# Nanobody variants against an actinomycete acyl carrier protein

One phenylalanine stands out on the target's binding face, because most of what surrounds it is acid. The target is an acyl carrier protein from Actinomycetes, a protein that carries acyl chains during their synthesis. The binder is a nanobody, and its three variable loops (CDR1 to CDR3) do most of the contacting.

Structures and outcomes here are both computed; no experiment has tested them.

Target sequence: MSTDMGTDVGTDVLKDIVGMLVDVVGEDFLLDLDVGLDTTFNEDLALESIEFVALAEKLQRRYGERVEFAAFIAGMDLDQIMRMTVGDLVRHVESRLRPAGL

Starting nanobody: QVQLQESGGGLVQAGGSLRLSCAASGTIFRINLMGWYRQAPGKEREFVATIRSSGRTAYADSVKGRFTISRDNAKNTVYLQMNSLKPEDTAVYYCAVKARVPPLSFFTTSYWGQGTQVTVSS

Modelled complex:
Amino acid sequence: MSTDMGTDVGTDVLKDIVGMLVDVVGEDFLLDLDVGLDTTFNEDLALESIEFVALAEKLQRRYGERVEFAAFIAGMDLDQIMRMTVGDLVRHVESRLRPAGL
Amino acid sequence: QVQLQESGGGLVQAGGSLRLSCAASGTIFRINLMGWYRQAPGKEREFVATIRSSGRTAYADSVKGRFTISRDNAKNTVYLQMNSLKPEDTAVYYCAVKARVPPLSFFTTSYWGQGTQVTVSS
Repeated sequence: MSTDMGTDVGTDVLKDIVGMLVDVVGEDFLLDLDVGLDTTFNEDLALESIEFVALAEKLQRRYGERVEFAAFIAGMDLDQIMRMTVGDLVRHVESRLRPAGL
Repeated sequence: QVQLQESGGGLVQAGGSLRLSCAASGTIFRINLMGWYRQAPGKEREFVATIRSSGRTAYADSVKGRFTISRDNAKNTVYLQMNSLKPEDTAVYYCAVKARVPPLSFFTTSYWGQGTQVTVSS
């Protein structure tokens, strides 16, 4: 299935992204959050532009250019951005990593 | 764009209390996070407490149970009630906010106050 060698790609992606967020915004900023799929970028994470760039660089380094994070964000209107969650990012990354054919 | 006005610092004896205030002004769409940090002489700036627009709070372990953060969203003001003060609480206390300002964007910007001195004598 999507998990190779017993690893769930979705679980690994969430764990990776949470680690990236801690690195980017600092542990102190996240003390009051249990960062998970429902965590919002606008209300909860409140990223600055430099933090967004750092996150984008980490995503590209980890998953390659096929993830197209900048294009993912650019394709969203303001309402979508204001409601975007970590889960939306996880699902986007997972969709870009899945083999073609399904 | 955003100006932060801190007040409430001063000299107090150990065991005493102080209340810090910080008012944010300027053209502001939303203040997502407000908080307090402090820096003692010869030490790095350290986290004290934060409060989100939702009311959710976080505290450094060293101040839990003694300090209380609160905010008044109508006044864009954050408060730090500091009780049972100790000499090790002596520091310059900085207000900080993460806010969105015009032109509206996906991102916030961090703004910092000038600091207010808190001195706790033994």

Both chains are numbered sequentially, so nanobody positions do not follow an antibody scheme. The phenylalanine is target Phe29. Around it lie Asp28, Asp32, Asp34, Glu43, Asp44, Glu48 and Glu51, with a greasier patch at Phe52, Leu78 and Ile81. Each variant below is compared with the incumbent, the best design so far.

## 1. Arg100 to Pro with Phe107 to Val

Arg100 to Pro with Phe107 to Val — predicted call: worse. The incumbent stays. Both positions are in CDR3. Arg100 hydrogen-bonds to target Asn42, side chain and backbone, while Phe107 covers Glu48, Ser49 and Phe52. The model cannot place either replacement reliably. Proline has no charge or side-chain polarity to offer Asn42, which may contribute, but the two swaps cannot be separated.

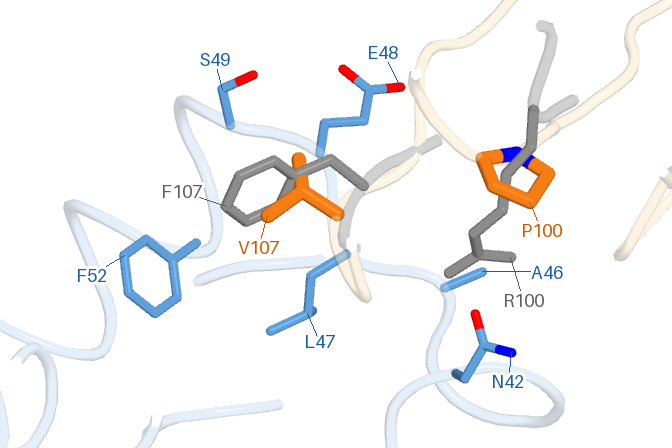
Close-up of Arg100 to Pro and Phe107 to Val, old side chains gray, new ones orange, and target residues Asn42, Ala46, Leu47, Glu48, Ser49 and Phe52 blue. Only one of the repeated predictions is pictured each time, with dashes for its possible hydrogen bonds; the text follows the consensus of the predictions, so the two can differ.

## 2. Asn32 to His with Leu104 to Val

Per the model, binding after Asn32 to His with Leu104 to Val moves neither up nor down relative to the incumbent, which stays. Asn32, in CDR1, rests against target Ala46 and hydrogen-bonds to the backbone of Asn42. His32 keeps only the Ala46 contact. Position 104, in CDR3, has no steady contact either way, and binder Lys98 loses its salt bridge with Glu48. The contacts do not show what offsets these losses.

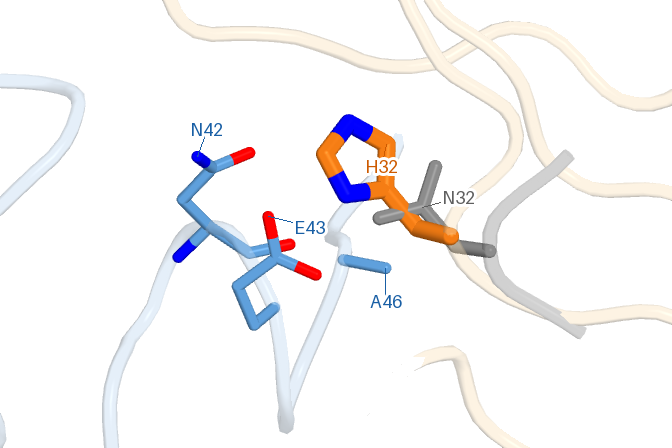
Close-up of Asn32 to His with target residues Asn42, Glu43 and Ala46.

## 3. Asn32 to Pro

If Asn32 to Pro is applied to the binder, predicted binding will stay about flat, so the incumbent stays. Pro32 still rests against target Ala46 but gives up the hydrogen bond to the Asn42 backbone. Lys98 again loses its salt bridge with Glu48. The likely reading is that this hydrogen bond contributes little, since a nonpolar side chain does about as well without it.

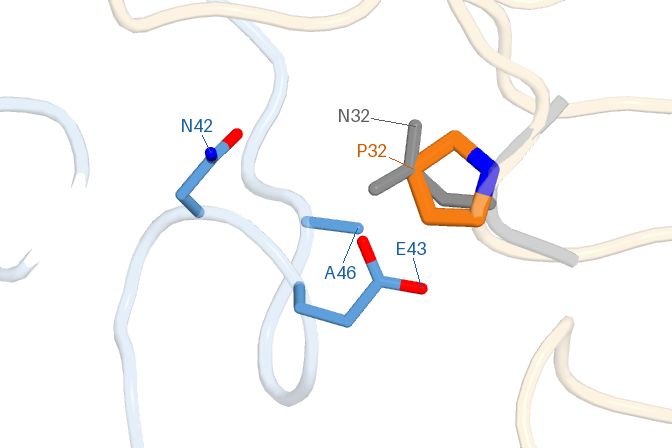
Close-up of Asn32 to Pro with target residues Asn42, Glu43 and Ala46.

## 4. Phe107 to Thr with Ser110 to Val

Phe107 to Thr with Ser110 to Val — predicted call: worse. The incumbent stays. In CDR3, Phe107 covers target Glu48, Ser49 and Phe52, and Ser110 hydrogen-bonds to Glu48. Neither new side chain gets a trustworthy position. Threonine is probably too small to replace the aromatic ring, though valine also removes a polar group, and the pair leaves their shares unknown.

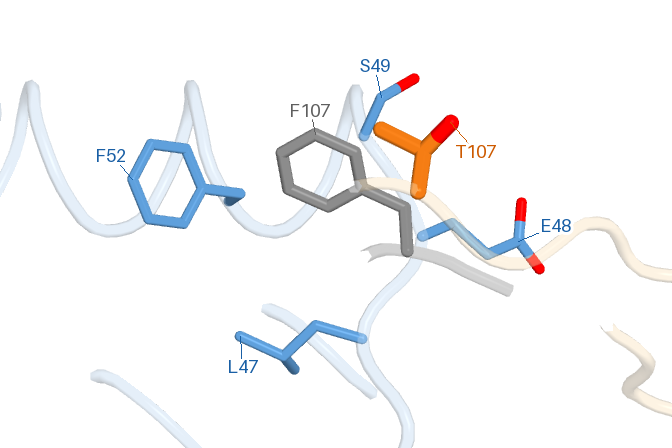
Close-up of Phe107 to Thr, the variant laid onto the earlier design's pose, with target residues Leu47, Glu48, Ser49 and Phe52.

## 5. Asn32 to Ser

Per the model, binding after Asn32 to Ser moves downward relative to the incumbent, which stays. The swap returns to the CDR1 position that rests against target Ala46. Here the model settles on no dependable placement for Ser32, so its contacts cannot be read. One possibility is size: serine is smaller than histidine or proline, both of which keep the Ala46 contact.

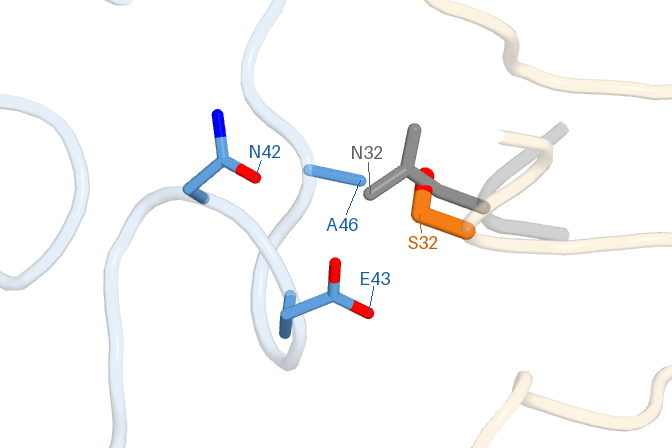
Close-up of Asn32 to Ser with target residues Asn42, Glu43 and Ala46.

## 6. Lys98 to Arg

If Lys98 to Arg is applied to the binder, predicted binding will go up, and this variant becomes the incumbent. Lys98, in CDR3, lies against target Phe29 and forms salt bridges with Glu48 and Glu51. Arg98 keeps Phe29 and the Glu51 salt bridge, lies against Glu48, and adds a hydrogen bond to the backbone of Ala46. Binder Ser110 also gains a hydrogen bond from its own backbone to Glu48. Arginine's larger charged group probably lets it serve more of these neighbors at once.

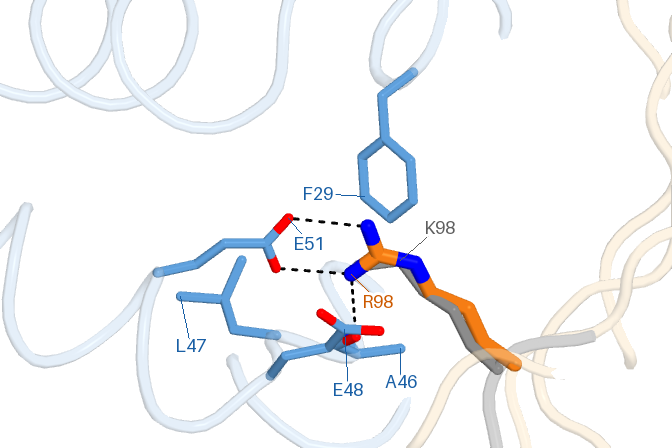
Close-up of Lys98 to Arg with target residues Phe29, Ala46, Leu47, Glu48 and Glu51.

## 7. Thr108 to Phe

Thr108 to Phe — predicted call: no real difference. The incumbent stays. Thr108, in CDR3, touches target Ala46, and its side chain hydrogen-bonds to the backbones of Ala46 and Leu47. Phe108 loses those side-chain bonds but reaches Asn42 as well as Ala46. The backbone-to-backbone hydrogen bond with Leu47 survives. The larger surface may roughly repay the lost polar contacts.

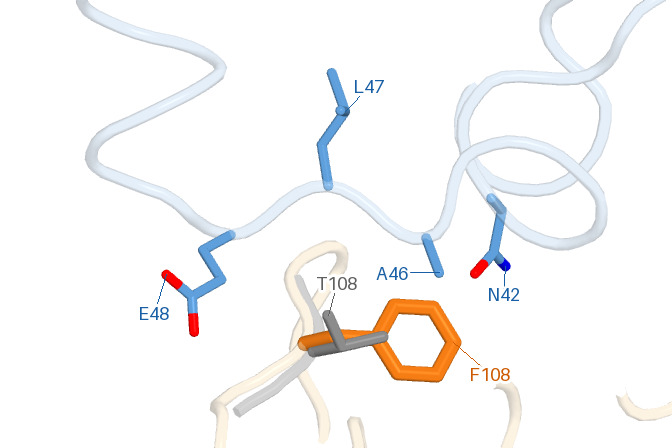
Close-up of Thr108 to Phe with target residues Asn42, Ala46, Leu47 and Glu48.

## 8. Leu33 to Arg with Thr108 to Ser

Per the model, binding after Leu33 to Arg with Thr108 to Ser moves upward relative to the incumbent, and the pair is carried forward. Leu33, in CDR1, only covers target Phe29. Arg33 keeps that contact, adds a salt bridge with Asp32, and hydrogen-bonds to the backbone of Asp28. Ser108 drops the side-chain hydrogen bonds of Thr108 but keeps Ala46 and the backbone pairing with Leu47. Elsewhere, binder Thr50 gains a hydrogen bond to Asp32, and Arg100 a salt bridge with Glu43. A positive charge plausibly suits this acidic corner, but the gain belongs to the pair.

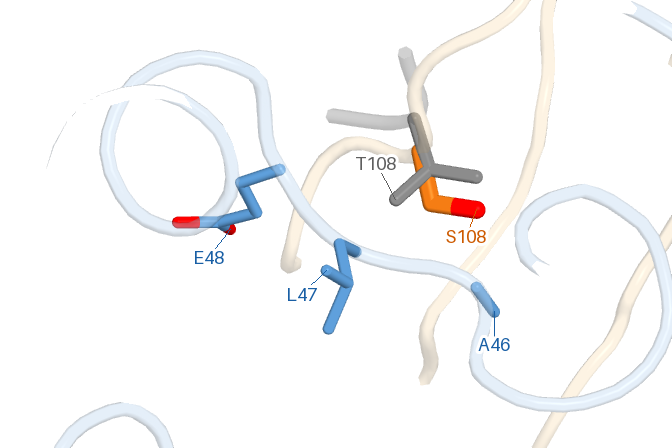
Close-up of Thr108 to Ser with target residues Ala46, Leu47 and Glu48.

## 9. Arg98 to Pro with Ser108 to Phe

If Arg98 to Pro with Ser108 to Phe is applied to the binder, predicted binding will go down by a large margin. The incumbent stays. Arg98 has its salt bridge with target Glu51 and its contacts at Phe29, Glu48 and Ala46; Ser108 touches Ala46. The model offers no reliable position for either replacement. Losing the charge at 98 is a likely contributor, especially as Phe108 was about neutral alone in an earlier incumbent, but this variant does not isolate it.

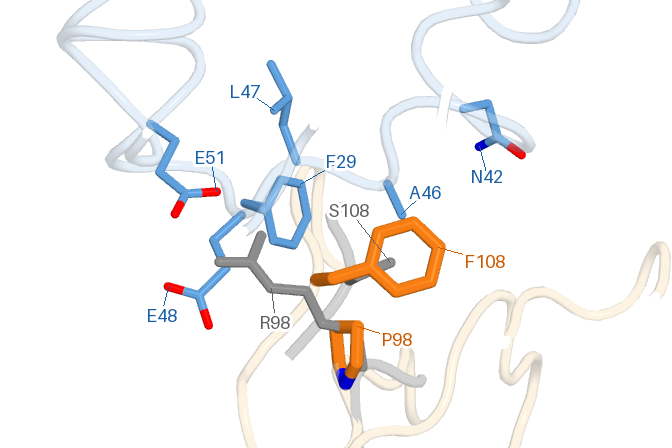
Close-up of Arg98 to Pro and Ser108 to Phe, the variant laid onto the earlier design's pose, with target residues Phe29, Asn42, Ala46, Leu47, Glu48 and Glu51.

## 10. Phe106 to Pro

Phe106 to Pro — predicted call: better. This variant becomes the incumbent. Phe106, in CDR3, lies against target Phe41, Asn42, Ile81 and Met82, and its backbone hydrogen-bonds to Asn42. Pro106 makes fewer contacts, touching Leu78 and Ile81, while neighboring Leu104 now reaches Leu78. Binder Arg56 loses a hydrogen bond to the Asp32 backbone. The contact changes do not fully explain the gain; perhaps a compact nonpolar side chain simply suits this greasy patch.

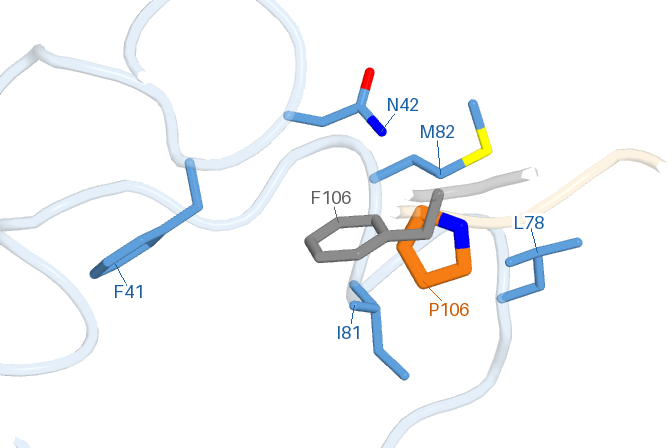
Close-up of Phe106 to Pro with target residues Phe41, Asn42, Leu78, Ile81 and Met82.

## 11. Ile51 to Lys

Per the model, binding after Ile51 to Lys moves neither up nor down relative to the incumbent, which stays. Ile51, in CDR2, sits at the margin of the interface, with only a glancing contact to target Asp32. Lys51 has the same faint contact. Its positive charge could in principle attract the aspartate, but it forms no salt bridge, which probably explains the flat result.

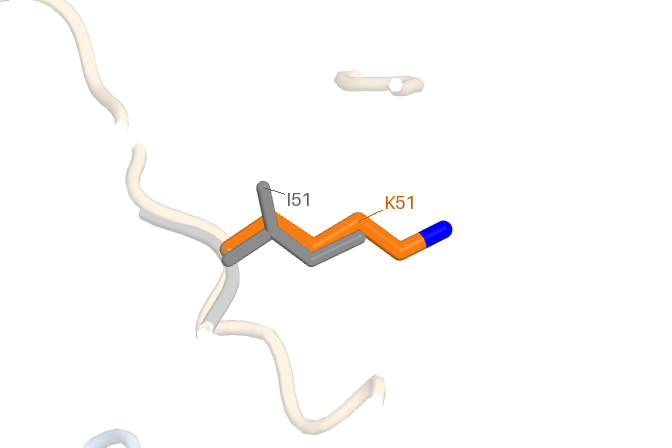
Close-up of Ile51 to Lys, with no target residue close enough to be drawn.

## 12. Arg30 to Lys

If Arg30 to Lys is applied to the binder, predicted binding will stay about flat, and the incumbent stays. Arg30, in CDR1, forms a salt bridge with target Glu43. Lys30 forms the same salt bridge and also lies against Glu43. The shared positive charge is the likely reason the two are interchangeable here.

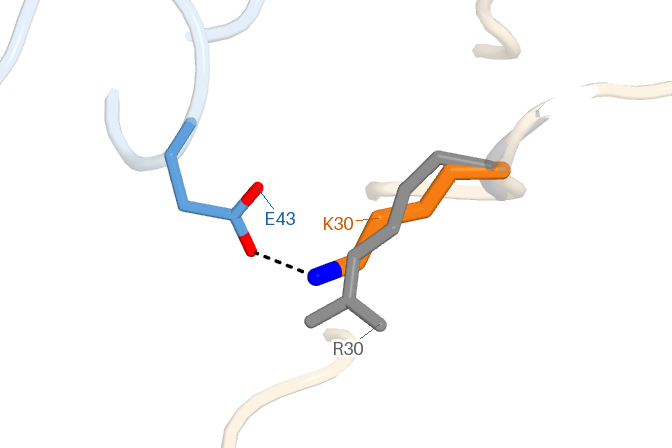
Close-up of Arg30 to Lys with target residue Glu43.

## 13. Phe107 to Leu

Phe107 to Leu — predicted call: worse. The incumbent stays. This swap tests position 107 alone. Phe107 covers target Glu48, Ser49 and Phe52; Leu107 still reaches Ser49 and Phe52 but loses Glu48. Leucine is nonpolar too, so the shortfall probably reflects its smaller, non-aromatic side chain.

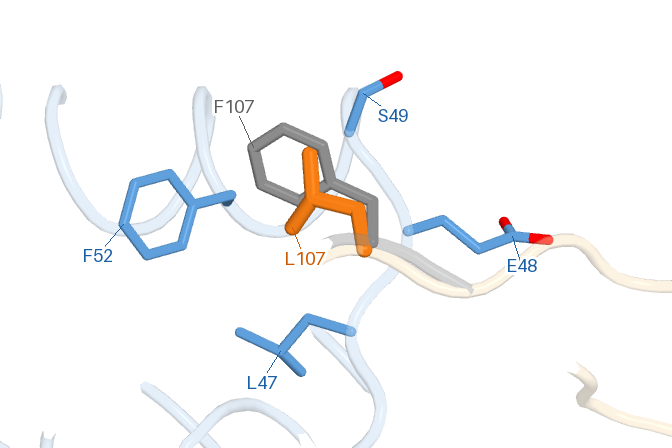
Close-up of Phe107 to Leu with target residues Leu47, Glu48, Ser49 and Phe52.

## 14. Phe107 to Gln

Per the model, binding after Phe107 to Gln moves far downward relative to the incumbent, which stays. Gln107 touches the same three target residues as Phe107: Glu48, Ser49 and Phe52. Farther away, binder Arg52 loses its contact with Phe29, and Leu104 its contact with Leu78. Matching contacts evidently do not make an equal substitute; a polar side chain is probably a poor partner for Phe52.

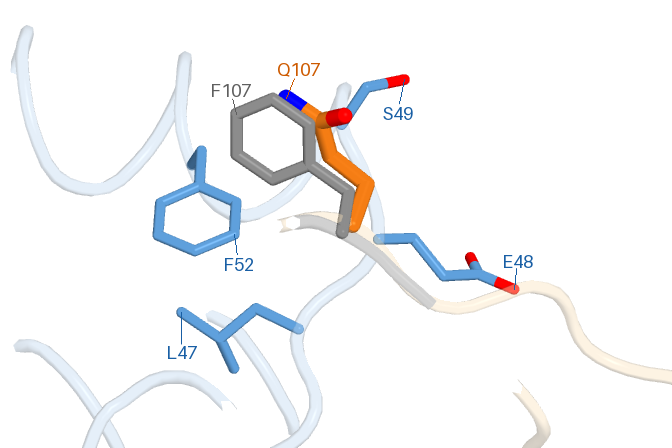
Close-up of Phe107 to Gln with target residues Leu47, Glu48, Ser49 and Phe52.

## 15. Thr50 to Lys with Ser108 to Arg

If Thr50 to Lys with Ser108 to Arg is applied to the binder, predicted binding will go down by a large margin. The incumbent stays. Lys50, in CDR2, trades a hydrogen bond with target Asp32 for contact with Phe29 and the backbones of Asp28 and Phe29. Arg108 gains a salt bridge with Glu43 and hydrogen bonds to Asn42. Yet binder Arg33 loses its salt bridge with Asp32, and Arg52 its contact with Phe29. The added positive charges may disturb those already in place, though the swaps' separate effects are unknown.

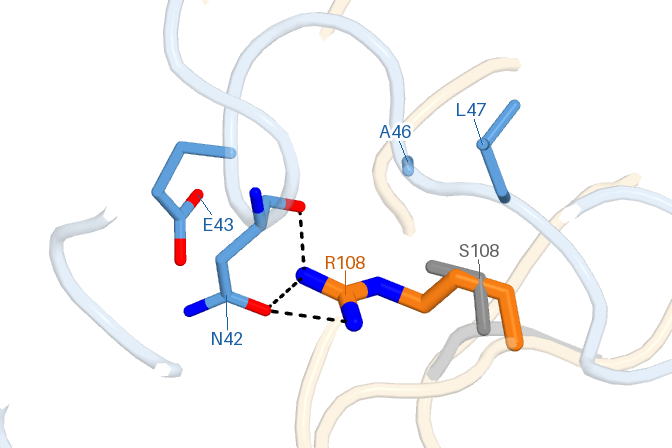
Close-up of Ser108 to Arg with target residues Asn42, Glu43, Ala46 and Leu47.

## 16. Arg56 to Lys

Arg56 to Lys — predicted call: no real difference. The incumbent stays. Arg56, in CDR2, lies against target Asp32. Lys56 does too, and adds a salt bridge with Asp34. That extra pairing brings no visible benefit; both side chains carry the same charge, which may be most of what matters here.

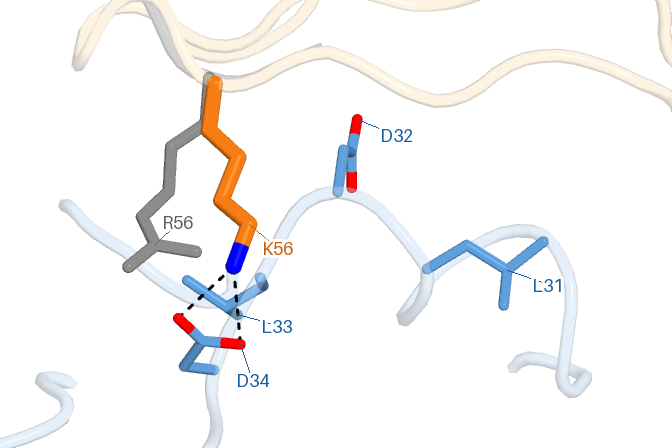
Close-up of Arg56 to Lys with target residues Leu31, Asp32, Leu33 and Asp34.

## 17. Arg33 to Tyr with Ser108 to Lys

Per the model, binding after Arg33 to Tyr with Ser108 to Lys moves downward relative to the incumbent, which stays. Tyr33 still covers target Phe29 but loses the salt bridge with Asp32. Lys108 gains hydrogen bonds to Asn42, while binder Arg100 loses its own contacts there. Tyrosine's lack of positive charge is a plausible weakness beside Asp32, but the result belongs to both swaps.

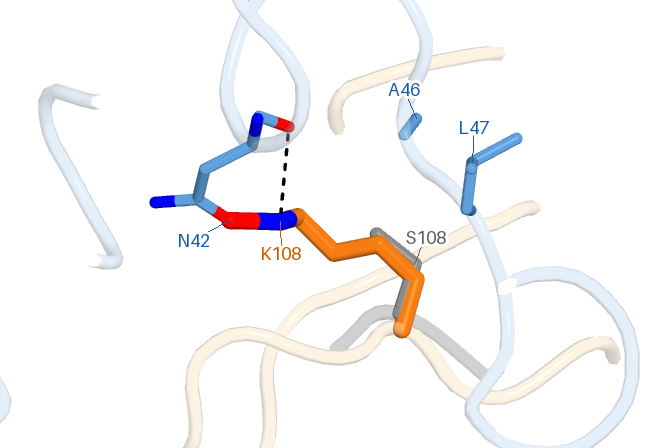
Close-up of Ser108 to Lys with target residues Asn42, Ala46 and Leu47.

## 18. Ser110 to His

If Ser110 to His is applied to the binder, predicted binding will stay about flat, and the incumbent stays. Ser110, in CDR3, hydrogen-bonds to target Glu48 through both its backbone and its side chain. His110 keeps only the backbone bond, and binder Arg52 loses its contact with Phe29. The side-chain bond is probably dispensable.

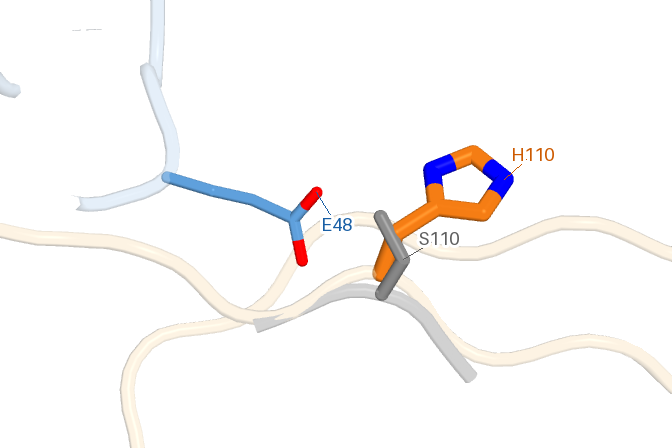
Close-up of Ser110 to His with target residue Glu48.

## 19. Arg33 to Gly

Arg33 to Gly — predicted call: far worse. The incumbent stays. Arg33 covers target Phe29 and pairs with Asp32, whereas Gly33 has no steady contact with the target. Nearby, Thr50 loses its hydrogen bond to Asp32, Arg52 its contact with Phe29, and Phe47 its contact with Asp28. With no side chain, glycine can supply neither bulk nor charge, the likely root of the loss.

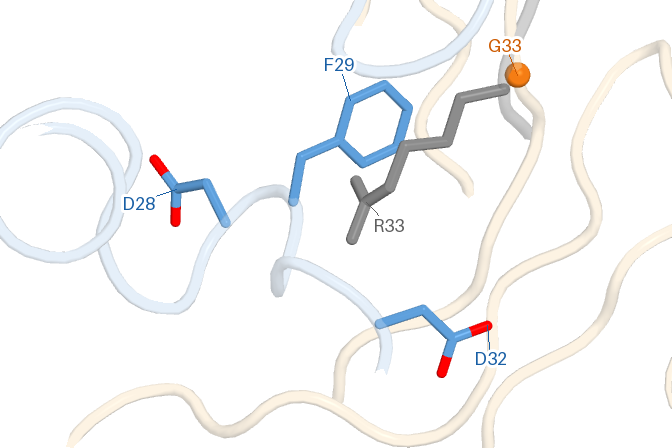
Close-up of Arg33 to Gly with target residues Asp28, Phe29 and Asp32.

## The best design

The last incumbent is the best design overall, and it is predicted to bind far better than the starting nanobody. It carries Leu33 to Arg, Lys98 to Arg, Phe106 to Pro and Thr108 to Ser.

Final nanobody: QVQLQESGGGLVQAGGSLRLSCAASGTIFRINRMGWYRQAPGKEREFVATIRSSGRTAYADSVKGRFTISRDNAKNTVYLQMNSLKPEDTAVYYCAVRARVPPLSPFSTSYWGQGTQVTVSS

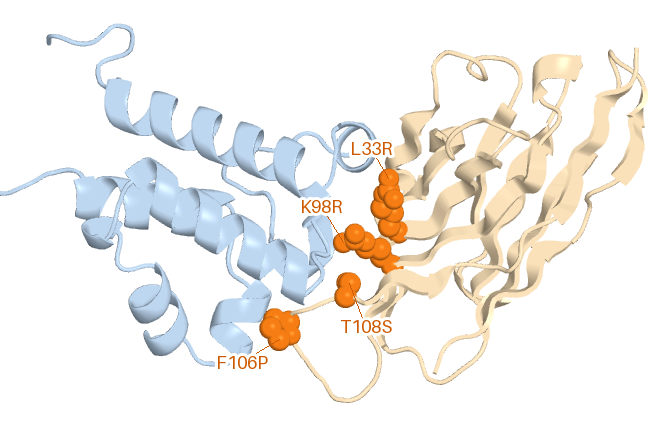
The whole final complex, target pale blue and binder pale orange, with the side chains that differ from the start as orange spheres.

## What this target wants from a binder

The predictions favor positive side chains around target Phe29 and its acidic neighbors. Position 98 favors arginine over lysine. Position 33 also favors arginine: removing it for glycine is costly, although its arrival coincided with Thr108 to Ser. At positions 30 and 56, arginine and lysine look equivalent. More charge is not automatically better: Lys51 adds nothing, and the variants with Arg108 or Lys108 fall behind, though each included a second swap.

The greasier side of the site favors nonpolar binder residues. Position 107 favors phenylalanine against Phe52 and Ser49; leucine and glutamine both lose ground when tested alone. Position 106 favors compact proline near Leu78 and Ile81.

Other positions are more tolerant. Position 32 accepts asparagine or proline, and apparently histidine, but not serine. Position 108 works with small serine beside Ala46, and threonine and phenylalanine ranked about evenly there in an earlier incumbent. Position 110 accepts serine or histidine.

The predictions advise against giving up the arginines at 33 and 98 or the aromatic ring at 107. They also caution against judging a swap by its contacts alone: Gln107 keeps its neighbors and falls far behind, while Pro106 has fewer and comes out ahead.